Reshaping a nanobody against a CYTH domain protein

The target is a CYTH domain-containing protein from Tissierellia: MLEKEIEVKVLGFEIQDYINMVEKIGAKKISTEEQVNHRFVDAKTEGESYLRLREVDGKGYFTLKERSSSQNARVNSELTTEISEPKTFLEIADKLGIIYTSESKKRIKYVLEDFVFDIDKWSDGVYPFPYMEIEAKSTEALQSIIARLGISEEHISTKSIKELKDSLKSL

The starting binder is a 116-residue nanobody: QVQLQESGGGLVQAGGSLRLSCVASGRTASPLMWVWFRQAPGKERKFVAAIEGTRKYYAESVKGRFTISRDNAKNTVHLQMNSLKPEDTAVYYCHSLGPRPDREYWGKGTQVTVSS

A model of the two together, with the target as the first chain:
């Protein structure tokens, strides 16, 4: 356990709306990332954790992510290591018959004080609607920043991307 | 207590058009997202179209023929169905979603029948 994240998703706006919101309160853009996320489905996780290799700018980041939700926020713990050769890593997985899915996401990252704002858009085949994640040091800080942004509670969600994707599937 | 009611279904010949509507009663604010599903006889319920804010998304089988739209002032979602085919025959359900699972509602469905 190296890091804890306390976060919520903001739903229902366009990418430019999210940008305008965070810039209005003085957040600064620090990156735009084109990510390929490989999720390992046979890692024998029980739905509370999963294994991911994320490719960004030719580098790989291999993460065990452990998730839980509370009433007002998601709390995650992550254990991450760099993979210098992500293509070779995936080739090894393929030769061993290890199953994974690969999905593309664009992320625009903003920061203000101790807050992180990640504006995400997956490829349409994965999930067609953009959202913003807000990460804070505490649930109290989350509520404070939501109020500063002027975001109504009707747009605040603790749903995972899997839960969002499931809302568009058959019963 | 929220209730969703679909309308606008019926019998139409292939190549024809129908406009479905679904209205939410018992709410003061528009749902975050509206989704249309359909269920053909003997088959699983399948995704048709979704709208969140102004952004729209369609199943491949209906892209270019169906248009989803919403009227927030009336708490209503619409599905304009053009160039209808016999395989579009199904019960059509509207579904509204909020940011949390306890604000998710289903309509009772409206029958669409497309004759050849």
């Amino acid at each position: 356990m190296l890091e804890k994240e306390i976060e919520v998703k903001v739903l229902g706006f366009e990418i430019q709306d999210y940008i305008n919101m965070v810039e209005k309160i003085g957040a600064k853009k620090i990156s735009t990332e084109e990510q390929v996320n490989h999720r390992f489905v046979d890692a024998k996780t029980e739905g509370e954790s999963y294994l991911r290799l994320r490719e960004v700018d030719g580098k790989g980041y291999f993460t065990l992510k452990e998730r839980s939700s509370s009433q007002n926020a998601r709390v995650n713990s992550e254990l991450t290591t760099e993979i210098s050769e992500p293509k070779t890593f995936l080739e090894i997985a393929d030769k061993l018959g290890i199953i994974y899915t690969s999905e593309s996401k664009k992320r625009i990252k903003y920061v203000l004080e101790d807050f992180v704002f990640d504006i995400d858009k997956w490829s349409d085949g994965v999930y067609p609607f953009p959202y913003m994640e807000i990460e804070a040091k505490s649930t109290e800080a989350l509520q404070s920043i939501i109020a500063r942004l002027g975001i109504s509670e009707e747009h605040i969600s603790t749903k995972s991307i899997k839960e969002l994707k499931d809302s568009l599937k058959s019963l | 207590q929220v209730q969703l009611q679909e309308s606008g279904g019926g019998l139409v010949q292939a190549g024809g058009s129908l406009r479905l509507s679904c209205v939410a009663s018992g709410r003061t604010a528009s749902p975050l997202m509206w989704v249309w599903f359909r269920q053909a006889p003997g088959k699983e319920r399948k995704f048709v179209a979704a709208i969140e804010g102004t952004r729209k998304y369609y199943a491949e089988s209906v892209k270019g023929r169906f248009t989803i739209s919403r009227d927030n002032a009336k708490n209503t979602v619409h599905l304009q169905m053009n160039s209808l085919k016999p395989e579009d025959t199904a019960v059509y359900y509207c579904h509204s979603l909020g940011p949390r699972p306890d604000r998710e509602y289903w309509g009772k469905g409206t029958q669409v029948t497309v004759s050849s």

The site spans the target's L11–E14 and Y127–P130 loops, the stretch from E153 to K159, and a mostly helical segment from E163 to S170. The nanobody's CDR1 and CDR2 meet the two loops, CDR3 lies around K159, and framework residues rest against L168. Numbering is sequential along each chain, with no antibody scheme, and all changes are in the binder. Every structure and binding effect here is computed, not measured.

The first candidate combines L32F, A50P, E52R and Y57F, and it underperforms the start by a wide margin in silico. The original residues touch the target's L11, G12, P128 and F129, with E52 hydrogen bonding to the G12 backbone. The candidate has no reliable pose, so its contacts cannot explain the drop.

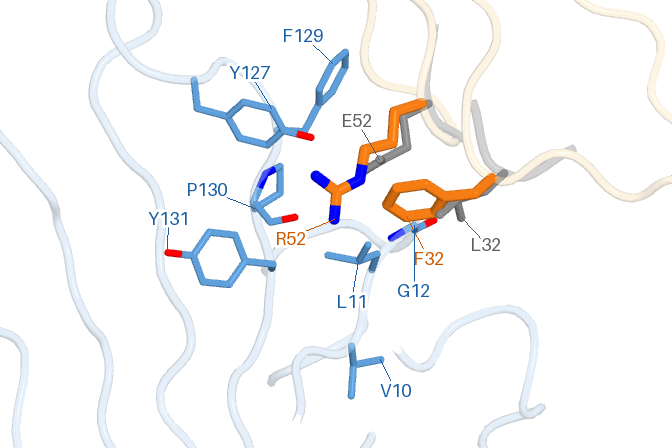
E52R and L32F overlaid on the earlier pose near target L11, G12 and F129, with old side chains gray, new ones orange and target residues blue. These views use one predicted model apiece and draw its polar contacts as dashes; the discussion ignores those that don't recur across predictions.

P101M with E104V is strongly disfavored by the calculation. Both original residues meet the target's K159, P101 by packing and E104 through a salt bridge. Valine cannot pair with that charge, a possible cost, but the new pose is too uncertain to tell.

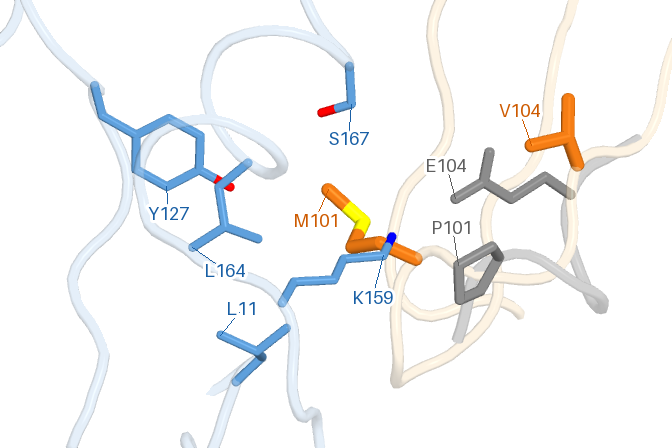
P101M and E104V overlaid on the earlier pose near target K159, L164 and S167.

Next come Y57N and R100K, which underperform badly in silico. Asparagine still touches the target's P128, as tyrosine does, and position 100 stays at the fringe near K159. These similar contacts leave the large drop unexplained.

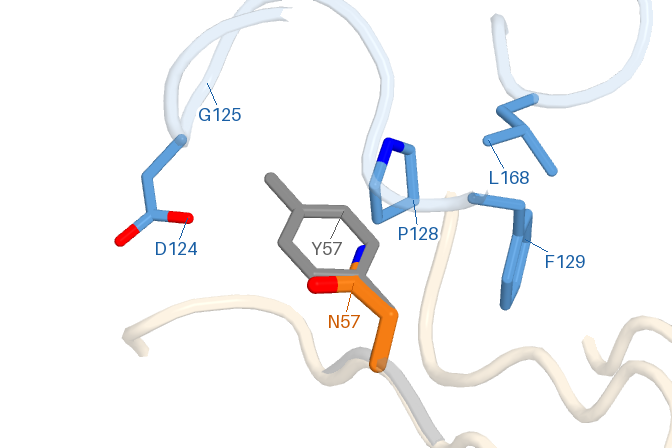
Y57N beside target P128 and F129.

With L32K, T54E, R55L and P99Y, the calculation strongly disfavors the design. The changes remove R55's salt bridge to the target's E14, put a negative charge near that glutamate, and disturb residues that sit against L11 and S157. No dependable pose emerges to separate these effects.

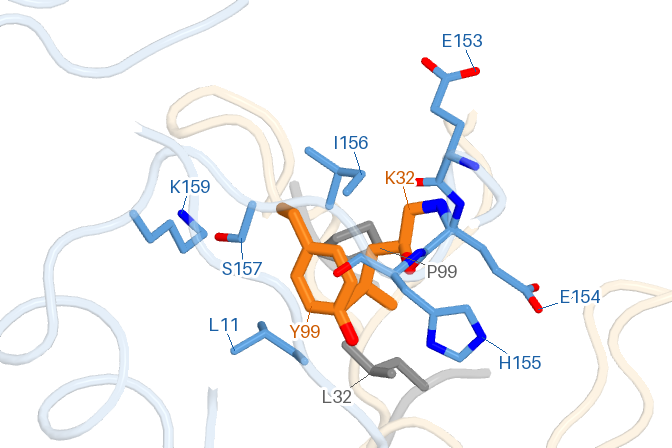
P99Y and L32K with target L11 and E153–S157.

G53F paired with R55L outperforms the start in silico and becomes the current lead. In CDR2, G53 only grazes the target's G12, whereas phenylalanine reaches L11, G12, E154 and H155. Leucine gives up the E14 salt bridge and lies against G12, F13, E14 and F129. The added nonpolar packing plausibly outweighs that bridge and the backbone hydrogen bonds CDR3 loses to S157 and K159, though neither change is isolated.

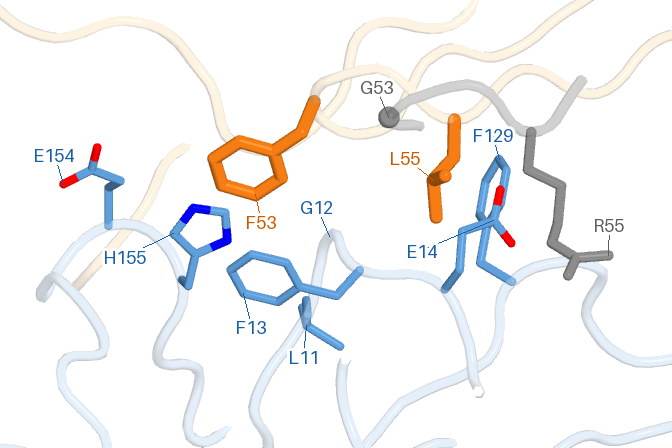
R55L and G53F among target L11–E14, F129, E154 and H155.

Y57D and D102P together underperform the current lead in silico. Aspartate keeps tyrosine's contacts with the target's P128 and F129, while proline in CDR3 largely withdraws from K159. A charge against nonpolar rings may be costly, and a new salt bridge from binder R100 to E153 does not rescue the design.

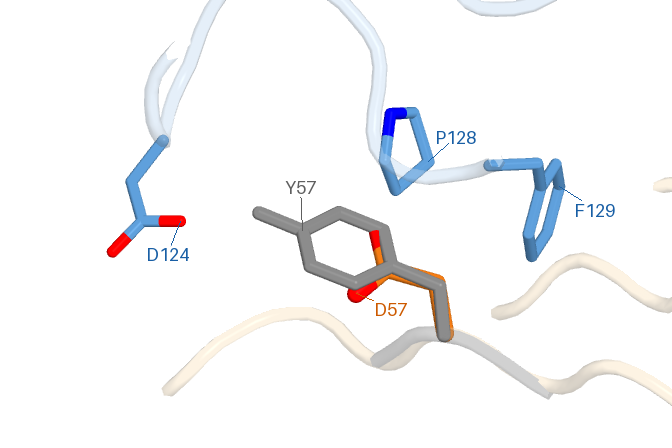
Y57D near target D124, P128 and F129.

The calculation heavily disfavors the next set, E52D, L97M, R100L and D102S. Shortening residue 52 loses its hydrogen bonds to the target's G12 and Y127, leaving just the F129 contact. M97 reaches L164, but L100 stays peripheral and S102 lets go of K159. The shorter reach at 52 is one plausible cause.

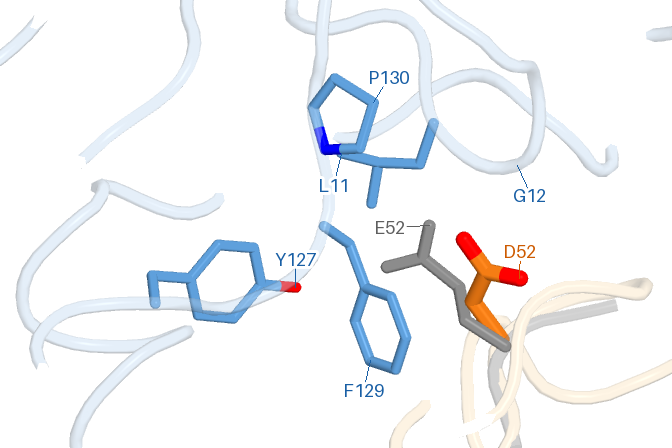
E52D with target G12, Y127 and F129.

A candidate carrying V35I, A50M, E52S and F53L falls far behind the current lead in silico. It shrinks both CDR2 side chains that cover the target's G12 and enlarges those facing L168 and F129. Its placement is uncertain, so the responsible change is unknown.

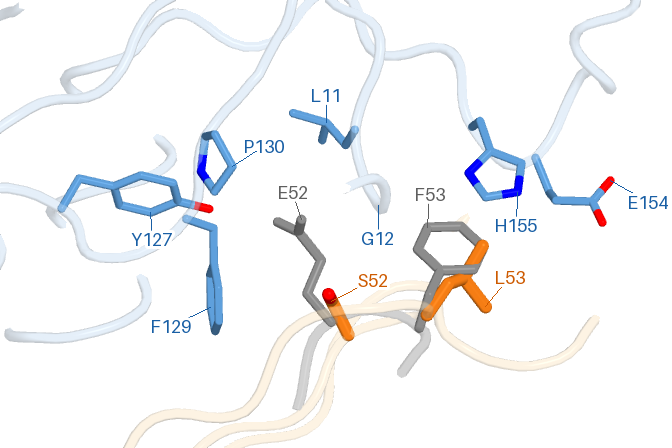
E52S and F53L overlaid on the earlier pose near target G12, F129 and H155.

E52M, L97T, P99A and P101S are favored by the calculation, and all carry forward into a new lead. Methionine trades glutamate's hydrogen bonds for packing across the target's L11, G12 and F129, a surface suited to a long, uncharged side chain. In CDR3, T97 is marginal, but A99 and S101 make backbone hydrogen bonds to S157 and K159, where the prolines had no lasting contact. Removing prolines may let the loop settle, although the credit belongs to the whole set.

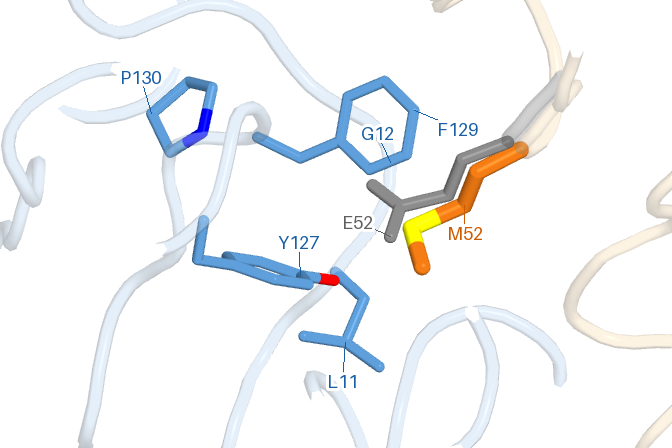
E52M beside target L11, G12 and F129.

Changing CDR3 with G98P, A99S, R100Y and S101A leaves the computed result about level, so the current lead stays. Position 100 loses its salt bridge to the target's E153, and 99 loses its bond to S157. Alanine at 101 keeps the backbone bond to K159. New hydrogen bonds from binder T97 and E104 to S167 may compensate for the losses.

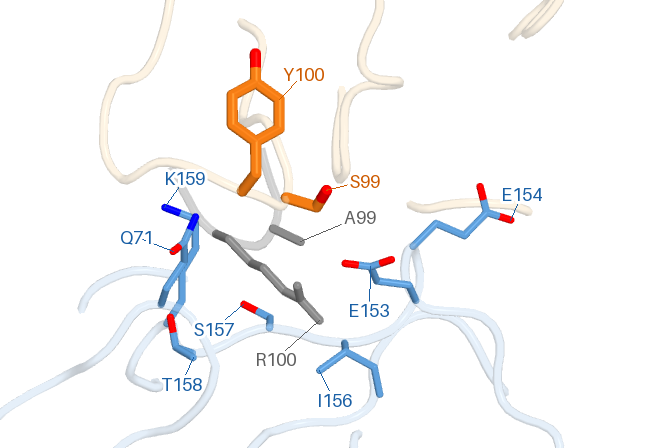
A99S and R100Y near target E153, I156 and S157.

The combination of V35I, L55M, Y57F and H95F underperforms in silico. I35 sits closer to the target's S167 and L168, M55 adds P130, and F57 keeps tyrosine's contacts. However, F95 loses histidine's contact with S167, while binder M33 leaves L168 and M52 leaves L11. Those losses may outweigh the local gains.

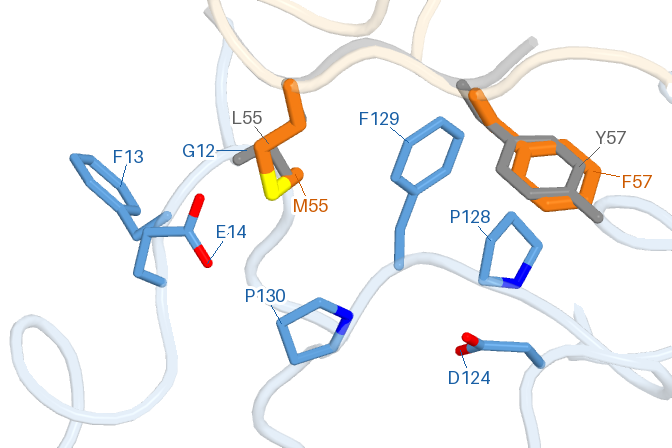
L55M and Y57F along target G12–E14 and P128–P130.

L32F plus F53L is disfavored by the calculation. In CDR1, residue 32 touches the target's L11 either way. Leucine at 53 keeps H155 but loses G12 and E154, and binder M52 slips off L11. This suggests that the broad ring at 53 bridges the two target segments better.

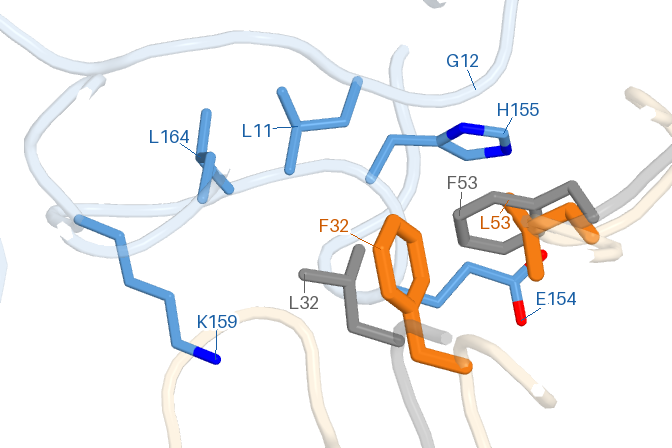
F53L and L32F near target L11, G12, E154 and H155.

M33L, L55I, Y57T and A99Q roughly tie with the current lead in silico and are not kept. L33 preserves contact with the target's F129 and L168, I55 exchanges G12 for P130, and T57 still meets P128 and F129. Q99 keeps the S157 bond and adds a backbone bond to T158. In this combination, at least, position 57 needs no aromatic ring.

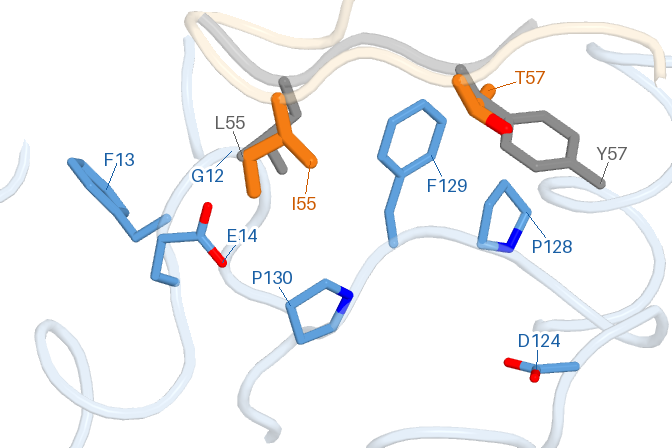
L55I and Y57T beside target F13, E14, P128 and F129.

M33L, F53V, L55S and Y57N make a candidate that the calculation sharply disfavors. L33 again keeps its contacts, but valine at 53 reaches only the target's G12, and N57 loses F129. Serine at 55 hydrogen bonds to E14 while giving up G12 and F13. Polar bonds that compete with water seem a poor exchange for so much CDR2 packing.

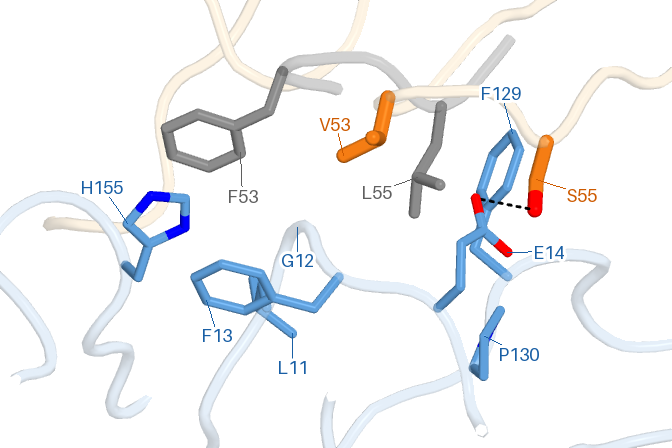
L55S and F53V with target G12–E14, F129 and H155.

S101G with D102Q makes little difference in silico, and the current lead stands. Glutamine removes a negative charge near the target's E163, while glycine loses the backbone bond to K159. The effects may cancel, or both may be small.

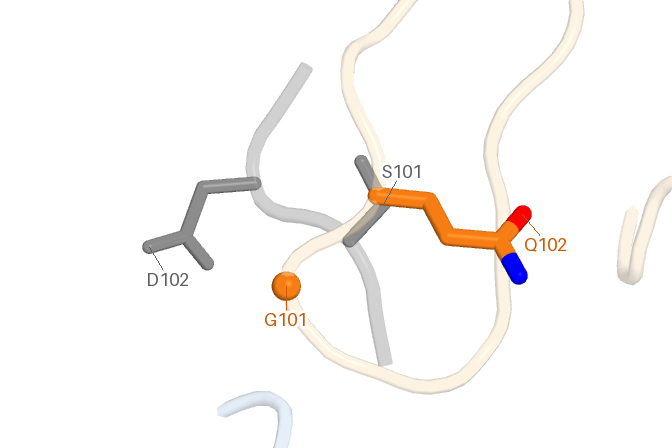
D102Q and S101G with the old binder overlaid on the new pose, and no target residue near enough to draw.

S30F together with F53L underperforms in silico. F30 gives a previously uninvolved CDR1 position a contact with the target's E154, but L53 loses that residue while keeping G12 and H155. Covering E154 from CDR1 apparently does not replace the ring at 53.

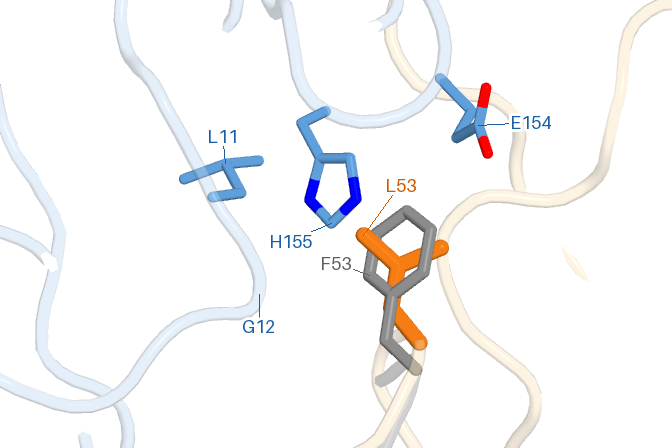
F53L near target G12, E154 and H155.

The best design carries E52M, G53F, R55L, L97T, P99A and P101S. It outperforms the start in silico and has a confidently predicted interface: QVQLQESGGGLVQAGGSLRLSCVASGRTASPLMWVWFRQAPGKERKFVAAIMFTLKYYAESVKGRFTISRDNAKNTVHLQMNSLKPEDTAVYYCHSTGARSDREYWGKGTQVTVSS

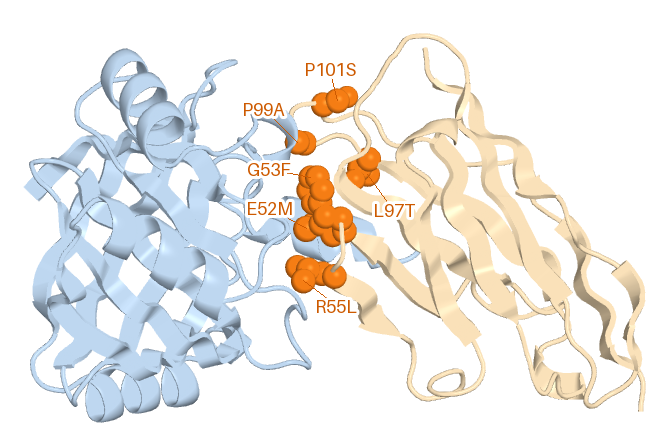
The whole complex, with the target pale blue, the binder pale orange and side chains that differ from the start as orange spheres.

For this target, the predictions favor a nonpolar CDR2 face. That means a long, uncharged side chain at 52 over the target's L11, G12 and F129, phenylalanine at 53 spanning G12 and H155, and leucine or isoleucine at 55 against F13 and F129. Binder Y57 covers P128 and F129, with threonine tolerated in one combination. Around this core, binder L32, M33 and F37 supply hydrophobic contacts to L11, F129 and L168.

CDR3 appears more forgiving. The favored loop has no proline at 99 or 101 and forms backbone bonds to the target's S157 and K159, though those bonds and the E153 salt bridge can be traded for other contacts. The predictions argue against shrinking 52 or 53, or placing serine at 55 or asparagine or aspartate at 57. These preferences all come from grouped changes, so each remains an inference.